# Designing an antibody Fv against Prp

The target is the ribosomal processing cysteine protease Prp from Bacillota.

Target sequence: MTKAVFWIENGEYIGFEISGHTGNNIIGKDIVCAAISAMTMLTVNTICDVYKQRANTSIDDSRASVSFKLKSRNKGSLGLIRGFYNELAALKEDYPENIDIRAEEILRKGVE

Starting Fv, numbered sequentially along each chain: VH: EVQLVESGGGLVQPGGSLRLSCAASGYSFSSGAIHWVRQAPGKGLEWIGGIITAVGVTIFSPKFKGRFTISADTSKNTAYLQMNSLRAEDTAVYYCARDFFGIPLLYWGQGTLVTVSS VL: DIQMTQSPSSLSASVGDRVTITCRASSSINDNRLHWYQQKPGKAPKLLIYSASNLRSGVPSRFSGSRSGTDFTLTISSLQPEDFATYYCQQNYGTPTFGQGTKVEIK

Predicted structure:
Amino acid sequence: MTKAVFWIENGEYIGFEISGHTGNNIIGKDIVCAAISAMTMLTVNTICDVYKQRANTSIDDSRASVSFKLKSRNKGSLGLIRGFYNELAALKEDYPENIDIRAEEILRKGVE
Amino acid sequence: EVQLVESGGGLVQPGGSLRLSCAASGYSFSSGAIHWVRQAPGKGLEWIGGIITAVGVTIFSPKFKGRFTISADTSKNTAYLQMNSLRAEDTAVYYCARDFFGIPLLYWGQGTLVTVSS
Amino acid sequence: DIQMTQSPSSLSASVGDRVTITCRASSSINDNRLHWYQQKPGKAPKLLIYSASNLRSGVPSRFSGSRSGTDFTLTISSLQPEDFATYYCQQNYGTPTFGQGTKVEIK
Repeated sequence: MTKAVFWIENGEYIGFEISGHTGNNIIGKDIVCAAISAMTMLTVNTICDVYKQRANTSIDDSRASVSFKLKSRNKGSLGLIRGFYNELAALKEDYPENIDIRAEEILRKGVE
Repeated sequence: EVQLVESGGGLVQPGGSLRLSCAASGYSFSSGAIHWVRQAPGKGLEWIGGIITAVGVTIFSPKFKGRFTISADTSKNTAYLQMNSLRAEDTAVYYCARDFFGIPLLYWGQGTLVTVSS
Repeated sequence: DIQMTQSPSSLSASVGDRVTITCRASSSINDNRLHWYQQKPGKAPKLLIYSASNLRSGVPSRFSGSRSGTDFTLTISSLQPEDFATYYCQQNYGTPTFGQGTKVEIK
């Protein structure tokens, strides 16, 4: 199962974390994992390489996860992250056992 | 628990061919790409190319395009490097490595030695 | 087509020394596209630093990465005996390329 958490600040999607199975993921034909990986790479690479926006990317090997959060923003980068959320939500409708997706407001506990 | 194991190295004559294998385990093989990197004895690292395993799209360093091909078999969780028209300068340890969401070459295999000599 | 020129090609230093290794990109690249690897003799390389300045989990805090213009720097603040290795930078902003490597020898 792939887990996706999107972070929202003032109604804008500003980042996400994607994680999945590591030790049990010998599927060979898991088209859902391939689709998520391709959309993630498209989102990250367009923001960084085409829109030239700065972002924090980090890896947590213990959770097999990657996180991505904008440091600088433009309309295109924000729209792309929102579009990525929408496409994952649509994909979950067809593959509800393979995807867990959530969006969370990041100002919930004071300053960040 | 991510493991990449290269095999198929050995001695081959100039002009010969060899196919290397990269058996992957401990992750979803259809996620991301497998890269091939080589290192001649006493020399630096050289990126050969990579494959997006789920769809079979390959990208090569311009230096290797034409003589080397990369493929993957998702049913066997294995990527391949086919090397043709081998030359003495292709003598190297060949590594496979995987990226993880835009962080390239996060996990590496142990390498397999290819020696091209008469 | 982006070349990484790494300097020095080798160095000798004592335990406790500050060591600095530089990679210069032939054209401007984004920070998230520059990475540093450590390789010990007979072993595969290991990722140390990704995206110019982020330490991989488990890498000691004596390692750090930084950027000034097209120059990227790996610093070891206090060299330890286990830091004997060759260090490579690598970019993937375009077709991936490595620097030629810096061999660090303990004196």

All structures and binding outcomes here are computed predictions, not measurements.

## Round 1: light-chain R33V/R56P

Is the R33V/R56P variant predicted to bind more strongly than its parent, the best design so far? No, it appears to bind far more weakly, and the parent stays.

In the parent, light-chain Arg33 hydrogen-bonds to target Asn45 and forms a salt bridge with Asp49, while light-chain Arg56 pairs with target Asp61. The variant cannot be placed reliably on the target. Losing charge pairing is a plausible cause, though the two mutations cannot be separated.

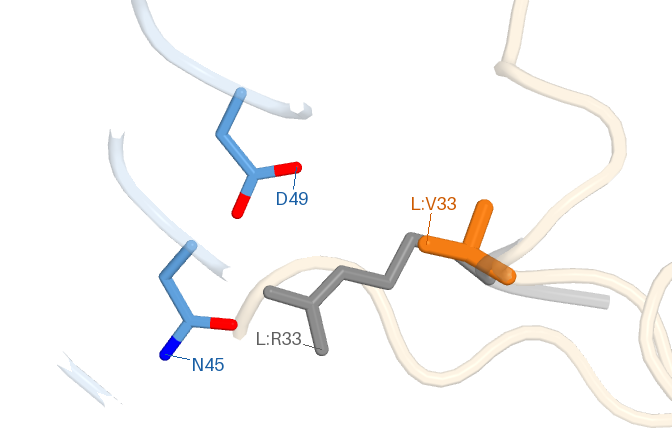
Light-chain R33V by target Asn45 and Asp49, with the old side chain gray, the new one orange and target residues blue. Here and below, any dashes link polar atoms that lie close in one sampled model; the text follows the consensus of the predictions, so the two can differ.

## Round 2: light-chain Y93T

Were the binder to carry Y93T, how would it fare? It is predicted to do better, and becomes the parent.

Tyr93 in CDR-L3 packs against target Asp49 and hydrogen-bonds to Lys52, whereas threonine only grazes Asp49. Contacts appear elsewhere, including heavy-chain Ile103 on target Thr57 and light-chain Asn30 on target Cys48. Removing the ring may let other loops settle closer.

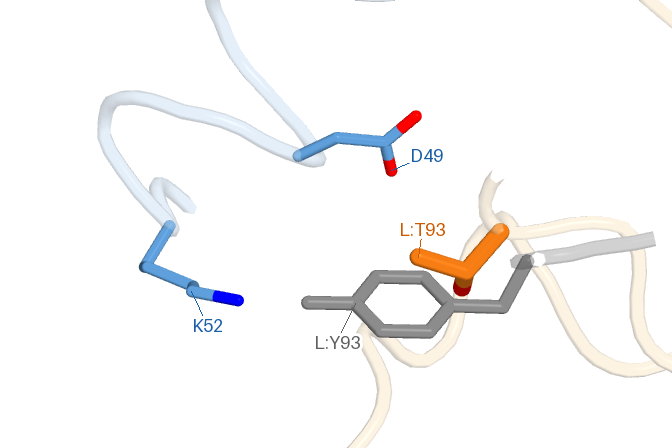
Light-chain Y93T by target Asp49 and Lys52.

## Round 3: heavy-chain S30G

Is the S30G version a better predicted binder than the parent? No, they are on par, so serine stays.

Ser30 in CDR-H1 hydrogen-bonds to and rests against target Asp30, which glycine hardly reaches. Heavy-chain Ser31 picks up target Cys33, while heavy-chain Ile103 leaves target Thr57. The serine's hydrogen bond seems dispensable.

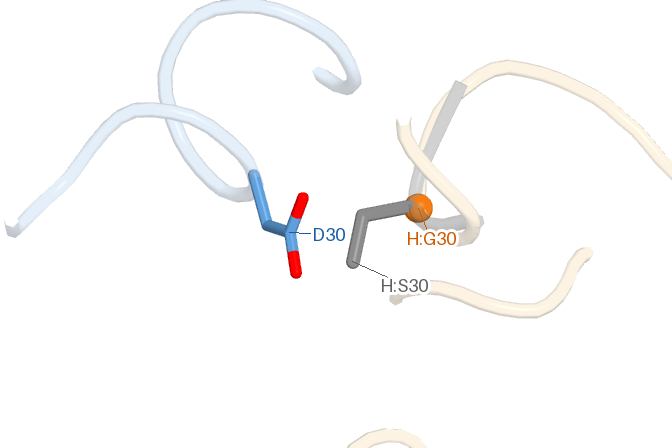
Heavy-chain S30G by target Asp30.

## Round 4: heavy-chain Y27Q/S30K

Does Y27Q/S30K do anything to predicted binding? Yes, it weakens it greatly, and the pair is dropped.

No dependable binding arrangement emerges. Heavy-chain Tyr27 has no lasting target contact in the parent but may support the shape of CDR-H1. Lysine could complement target Asp30, yet may be too long to replace Ser30. Either mutation could be responsible.

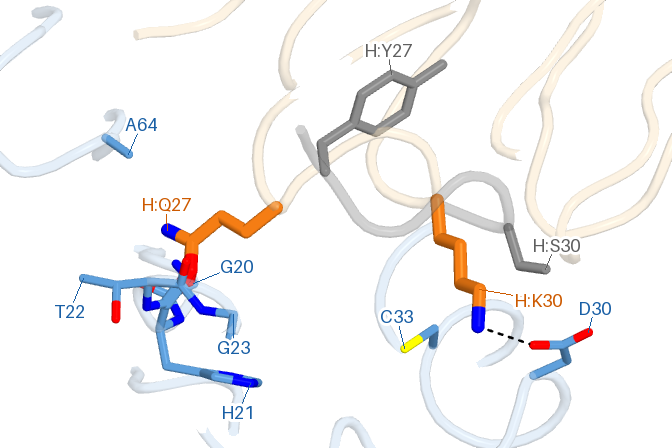
Heavy-chain Y27Q/S30K near target His21, Asp30 and Cys33.

## Round 5: heavy-chain S31V/light-chain N32V

Is S31V/N32V predicted to improve on the parent? Yes, it is an improvement, and both mutations are carried forward.

Heavy-chain Val31 packs on target Cys33, which serine only brushes. Light-chain Val32 gives up asparagine's hydrogen bond to target Thr57 but packs against Cys48, Ala55 and Thr57. Light-chain Ser51 now bonds to that threonine, and heavy-chain Thr74 to target Asp30. Both valines seem suited to these fairly nonpolar surfaces, though neither can be credited alone.

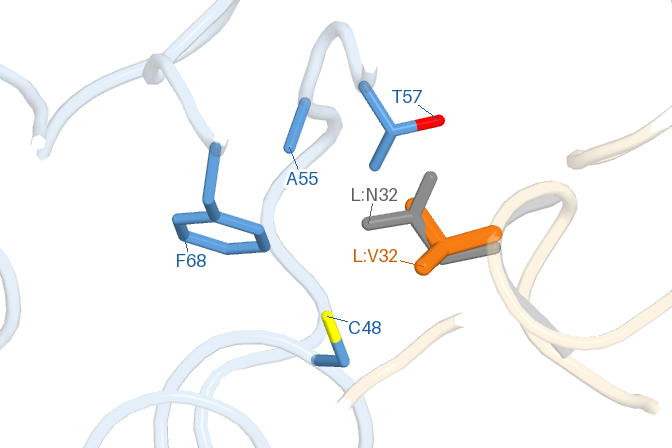
Light-chain N32V by target Cys48, Ala55 and Thr57.

## Round 6: light-chain T93Y

Is the T93Y variant predicted to bind more strongly? No, it appears to bind more weakly, so threonine remains.

The restored tyrosine packs on target Asp49 and hydrogen-bonds to its backbone and to Lys52. Meanwhile the heavy chain loses contacts with target Asp30, Cys33 and Asp61. As in round 2, the ring's local contacts seem to cost fit elsewhere.

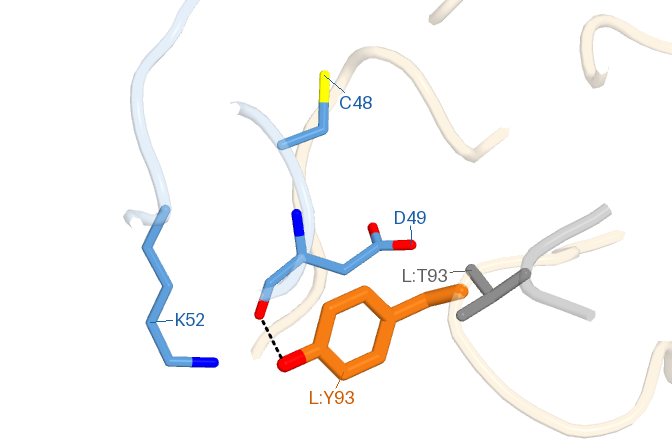
Light-chain T93Y by target Asp49 and Lys52.

## Round 7: heavy-chain F101H

How would a binder carrying F101H fare? Likely worse than the parent, which is kept.

Phe101 in CDR-H3 lies against target Thr40. Histidine instead meets Ile18 and Val66, and heavy-chain Thr74 loses its bond to target Asp30. A polar ring is probably a poorer match for these hydrophobic neighbors.

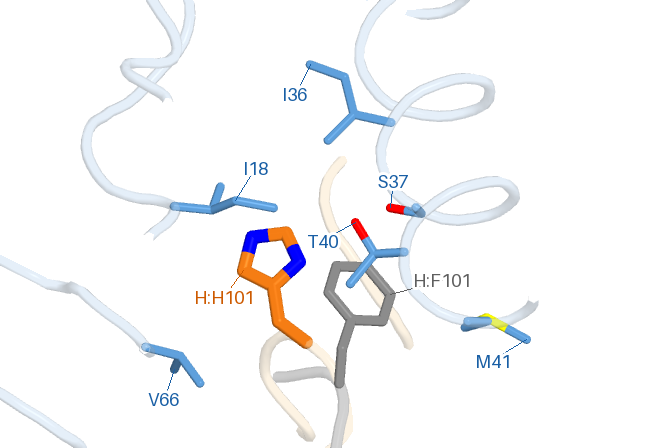
Heavy-chain F101H by target Ile18, Thr40 and Val66.

## Round 8: heavy-chain Y107F

Is the Y107F version expected to be a better binder? No, it is level with the parent, and tyrosine stays.

Removing the hydroxyl removes a hydrogen bond to target Asp61, leaving only a glancing contact. That bond apparently adds little, perhaps because light-chain Arg56 already engages the same aspartate.

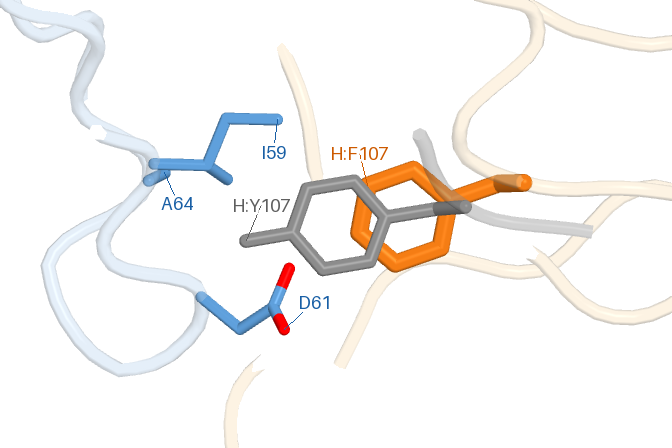
Heavy-chain Y107F by target Asp61.

## Round 9: light-chain N30S/R33H

Does N30S/R33H change predicted binding? Yes, it weakens it, and neither mutation is kept.

Light-chain Asn30 hydrogen-bonds to the backbone of target Cys48 and Gln53, and the shorter serine loses those bonds. Light-chain His33 still hydrogen-bonds to target Asn45 and Asp49, but lacks arginine's salt bridge. Reduced reach, reduced charge or both could explain the decline.

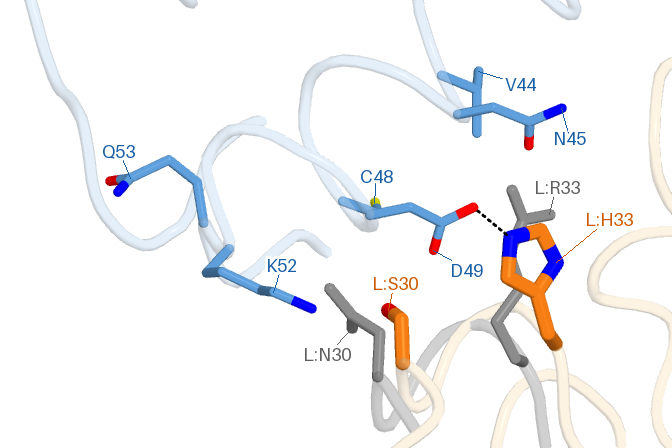
Light-chain N30S/R33H by target Asn45, Cys48, Asp49 and Gln53.

## Round 10: heavy-chain G102F

Is G102F predicted to be an improvement? Yes, a large one, and this variant becomes the parent.

Gly102 in CDR-H3 makes no consistent target contact. Phenylalanine packs against the target's helical Thr40, Met41 and Val44 and its strand residues Thr57, Val66 and Phe68. Neighboring heavy-chain Phe101 gains target His21 and Val66. Filling this largely hydrophobic pocket apparently outweighs the contacts lost in CDR-H1, where heavy-chain Ser28 replaces Ser30 in bonding to target Asp30.

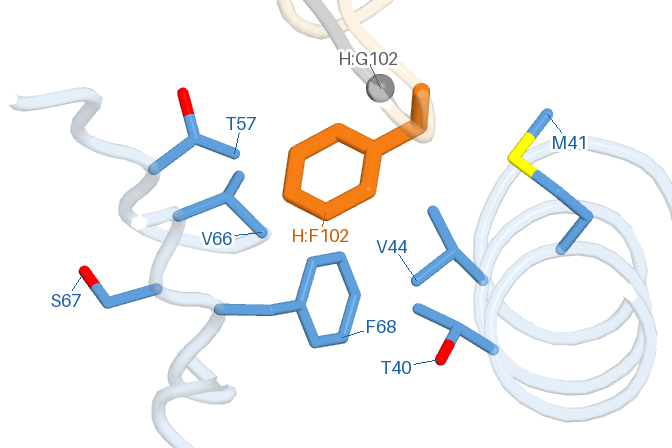
Heavy-chain G102F among target Thr40, Met41, Val44, Thr57, Val66 and Phe68.

## Round 11: light-chain V32I

Is the V32I variant predicted to bind more strongly? No, it appears comparable, and valine is retained.

Isoleucine keeps valine's packing on target Cys48 and Thr57 and also reaches Ala55. The site seems to accept either branched hydrophobic side chain, with no reward for the extra carbon.

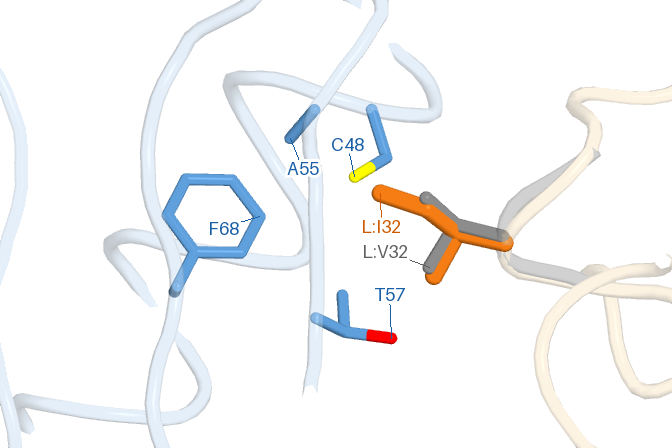
Light-chain V32I by target Cys48, Ala55 and Thr57.

## Round 12: light-chain V32H

Were the binder to carry V32H, how would it fare? Likely far worse, so the parent stands.

Histidine still touches target Cys48 and gains a hydrogen bond to Asn45, but leaves Thr57. Heavy-chain Phe102 also loses target Met41 and Phe68. The larger, polar ring may unseat that phenylalanine, a loss that new bonds from light-chain Tyr50 to the target backbone do not offset.

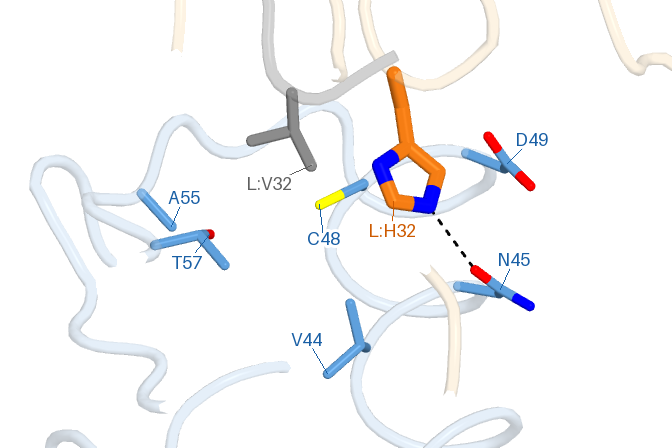
Light-chain V32H by target Asn45, Cys48 and Thr57.

## Round 13: heavy-chain P104F/light-chain N30S

Is the P104F/N30S version a better predicted binder? No, it is much poorer, and is set aside.

Heavy-chain Phe104 reaches target Ile59 and Val66, where proline has no steady contact. However, the binder shifts, and heavy-chain Phe101 loses target His21 and Val66. Light-chain Ser30 again lacks asparagine's backbone bonds. Those missing bonds, a reshaped CDR-H3 or both may be at fault.

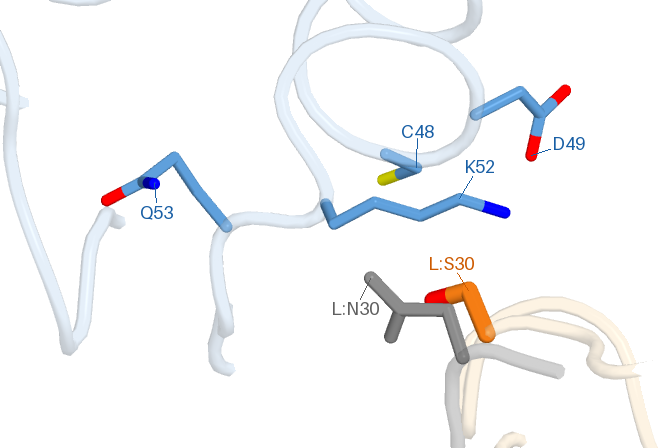
Light-chain N30S by target Cys48 and Gln53.

## Round 14: light-chain S51G

Does S51G affect predicted binding at all? Not really: it is neutral, and serine stays.

Glycine loses the hydrogen bond from Ser51 in CDR-L2 to target Thr57, while heavy-chain Phe100 gains packing on target Ile59. The bond seems optional, possibly because other binder residues also contact that threonine.

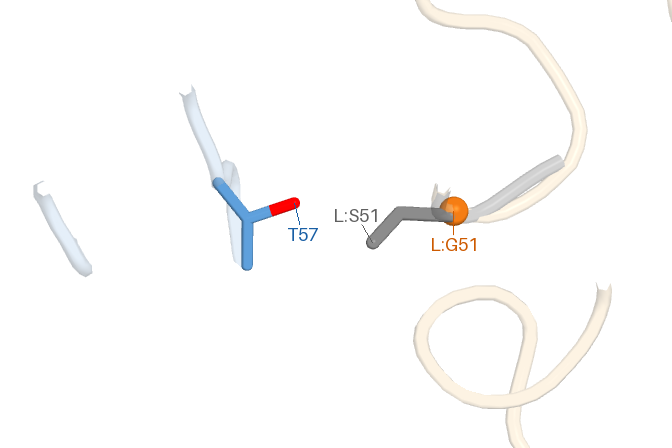
Light-chain S51G by target Thr57.

## Round 15: light-chain N30L/V32N

Is N30L/V32N predicted to improve on the parent? No, it is a large step backward, and is discarded.

Light-chain Leu30 rests on target Asp49, but its side chain cannot make asparagine's bonds to the Cys48 and Gln53 backbone. Light-chain Asn32 keeps target Cys48 and loses Thr57. As in round 12, heavy-chain Phe102 loses target Met41 and Phe68, suggesting that CDR-L1 helps seat it.

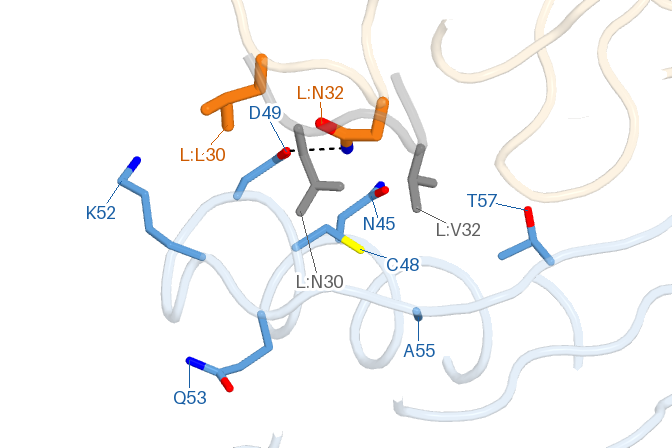
Light-chain N30L/V32N by target Cys48, Asp49, Gln53 and Thr57.

## Round 16: heavy-chain S30N/light-chain V32N

Is the S30N/V32N variant predicted to bind more strongly? No, it appears to bind more weakly, and the parent is kept.

Heavy-chain Asn30 only skims target Asp30, against which serine packs. Light-chain Asn32 again loses packing on target Thr57. This fits a nonpolar preference at light-chain position 32, although the heavy-chain mutation may contribute.

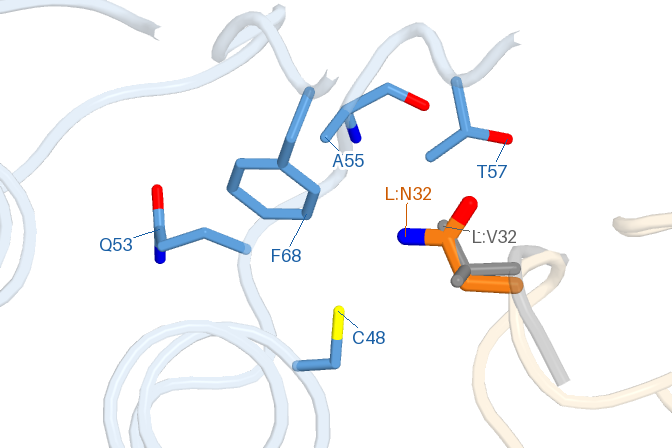
Light-chain V32N by target Cys48 and Thr57.

## The final design

The best design comes from round 10 and carries heavy-chain S31V/G102F and light-chain N32V/Y93T. It is predicted to bind far better than the starting Fv, with a confidently modelled interface.

Final sequence: VH: EVQLVESGGGLVQPGGSLRLSCAASGYSFSVGAIHWVRQAPGKGLEWIGGIITAVGVTIFSPKFKGRFTISADTSKNTAYLQMNSLRAEDTAVYYCARDFFFIPLLYWGQGTLVTVSS VL: DIQMTQSPSSLSASVGDRVTITCRASSSINDVRLHWYQQKPGKAPKLLIYSASNLRSGVPSRFSGSRSGTDFTLTISSLQPEDFATYYCQQNTGTPTFGQGTKVEIK

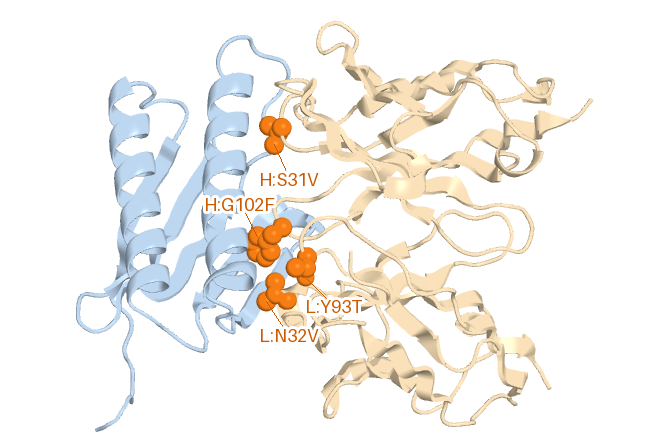
The final complex, with the target pale blue, the binder pale orange and side chains that differ from the start as orange spheres.

## What Prp wants from a binder

The predictions favor a hydrophobic CDR-H3. Heavy-chain Phe102 fills the pocket around target Met41, Val44, Val66 and Phe68, with Phe101 beside it and preferred over histidine. Heavy-chain Phe100, Ile103 and Leu106 cover target Ala64 to Val66 and Ile59, while heavy-chain Val31 meets target Cys33.

On the light chain, they favor valine or isoleucine at position 32, against target Cys48 and Thr57, and threonine over tyrosine at 93. Light-chain Tyr50 and Asn54 hold the target strand from Thr57 to Ile59. Light-chain Asn30, bonded to the target backbone, and Arg33 and Arg56, paired with target Asp49 and Asp61, look worth keeping, though they are only ever changed alongside another mutation.

The hydroxyls of heavy-chain Ser30 and Tyr107 and light-chain Ser51 each appear optional. The predictions argue against polar side chains at light-chain position 32 and against added bulk that gains local contacts while disturbing the rest of the interface.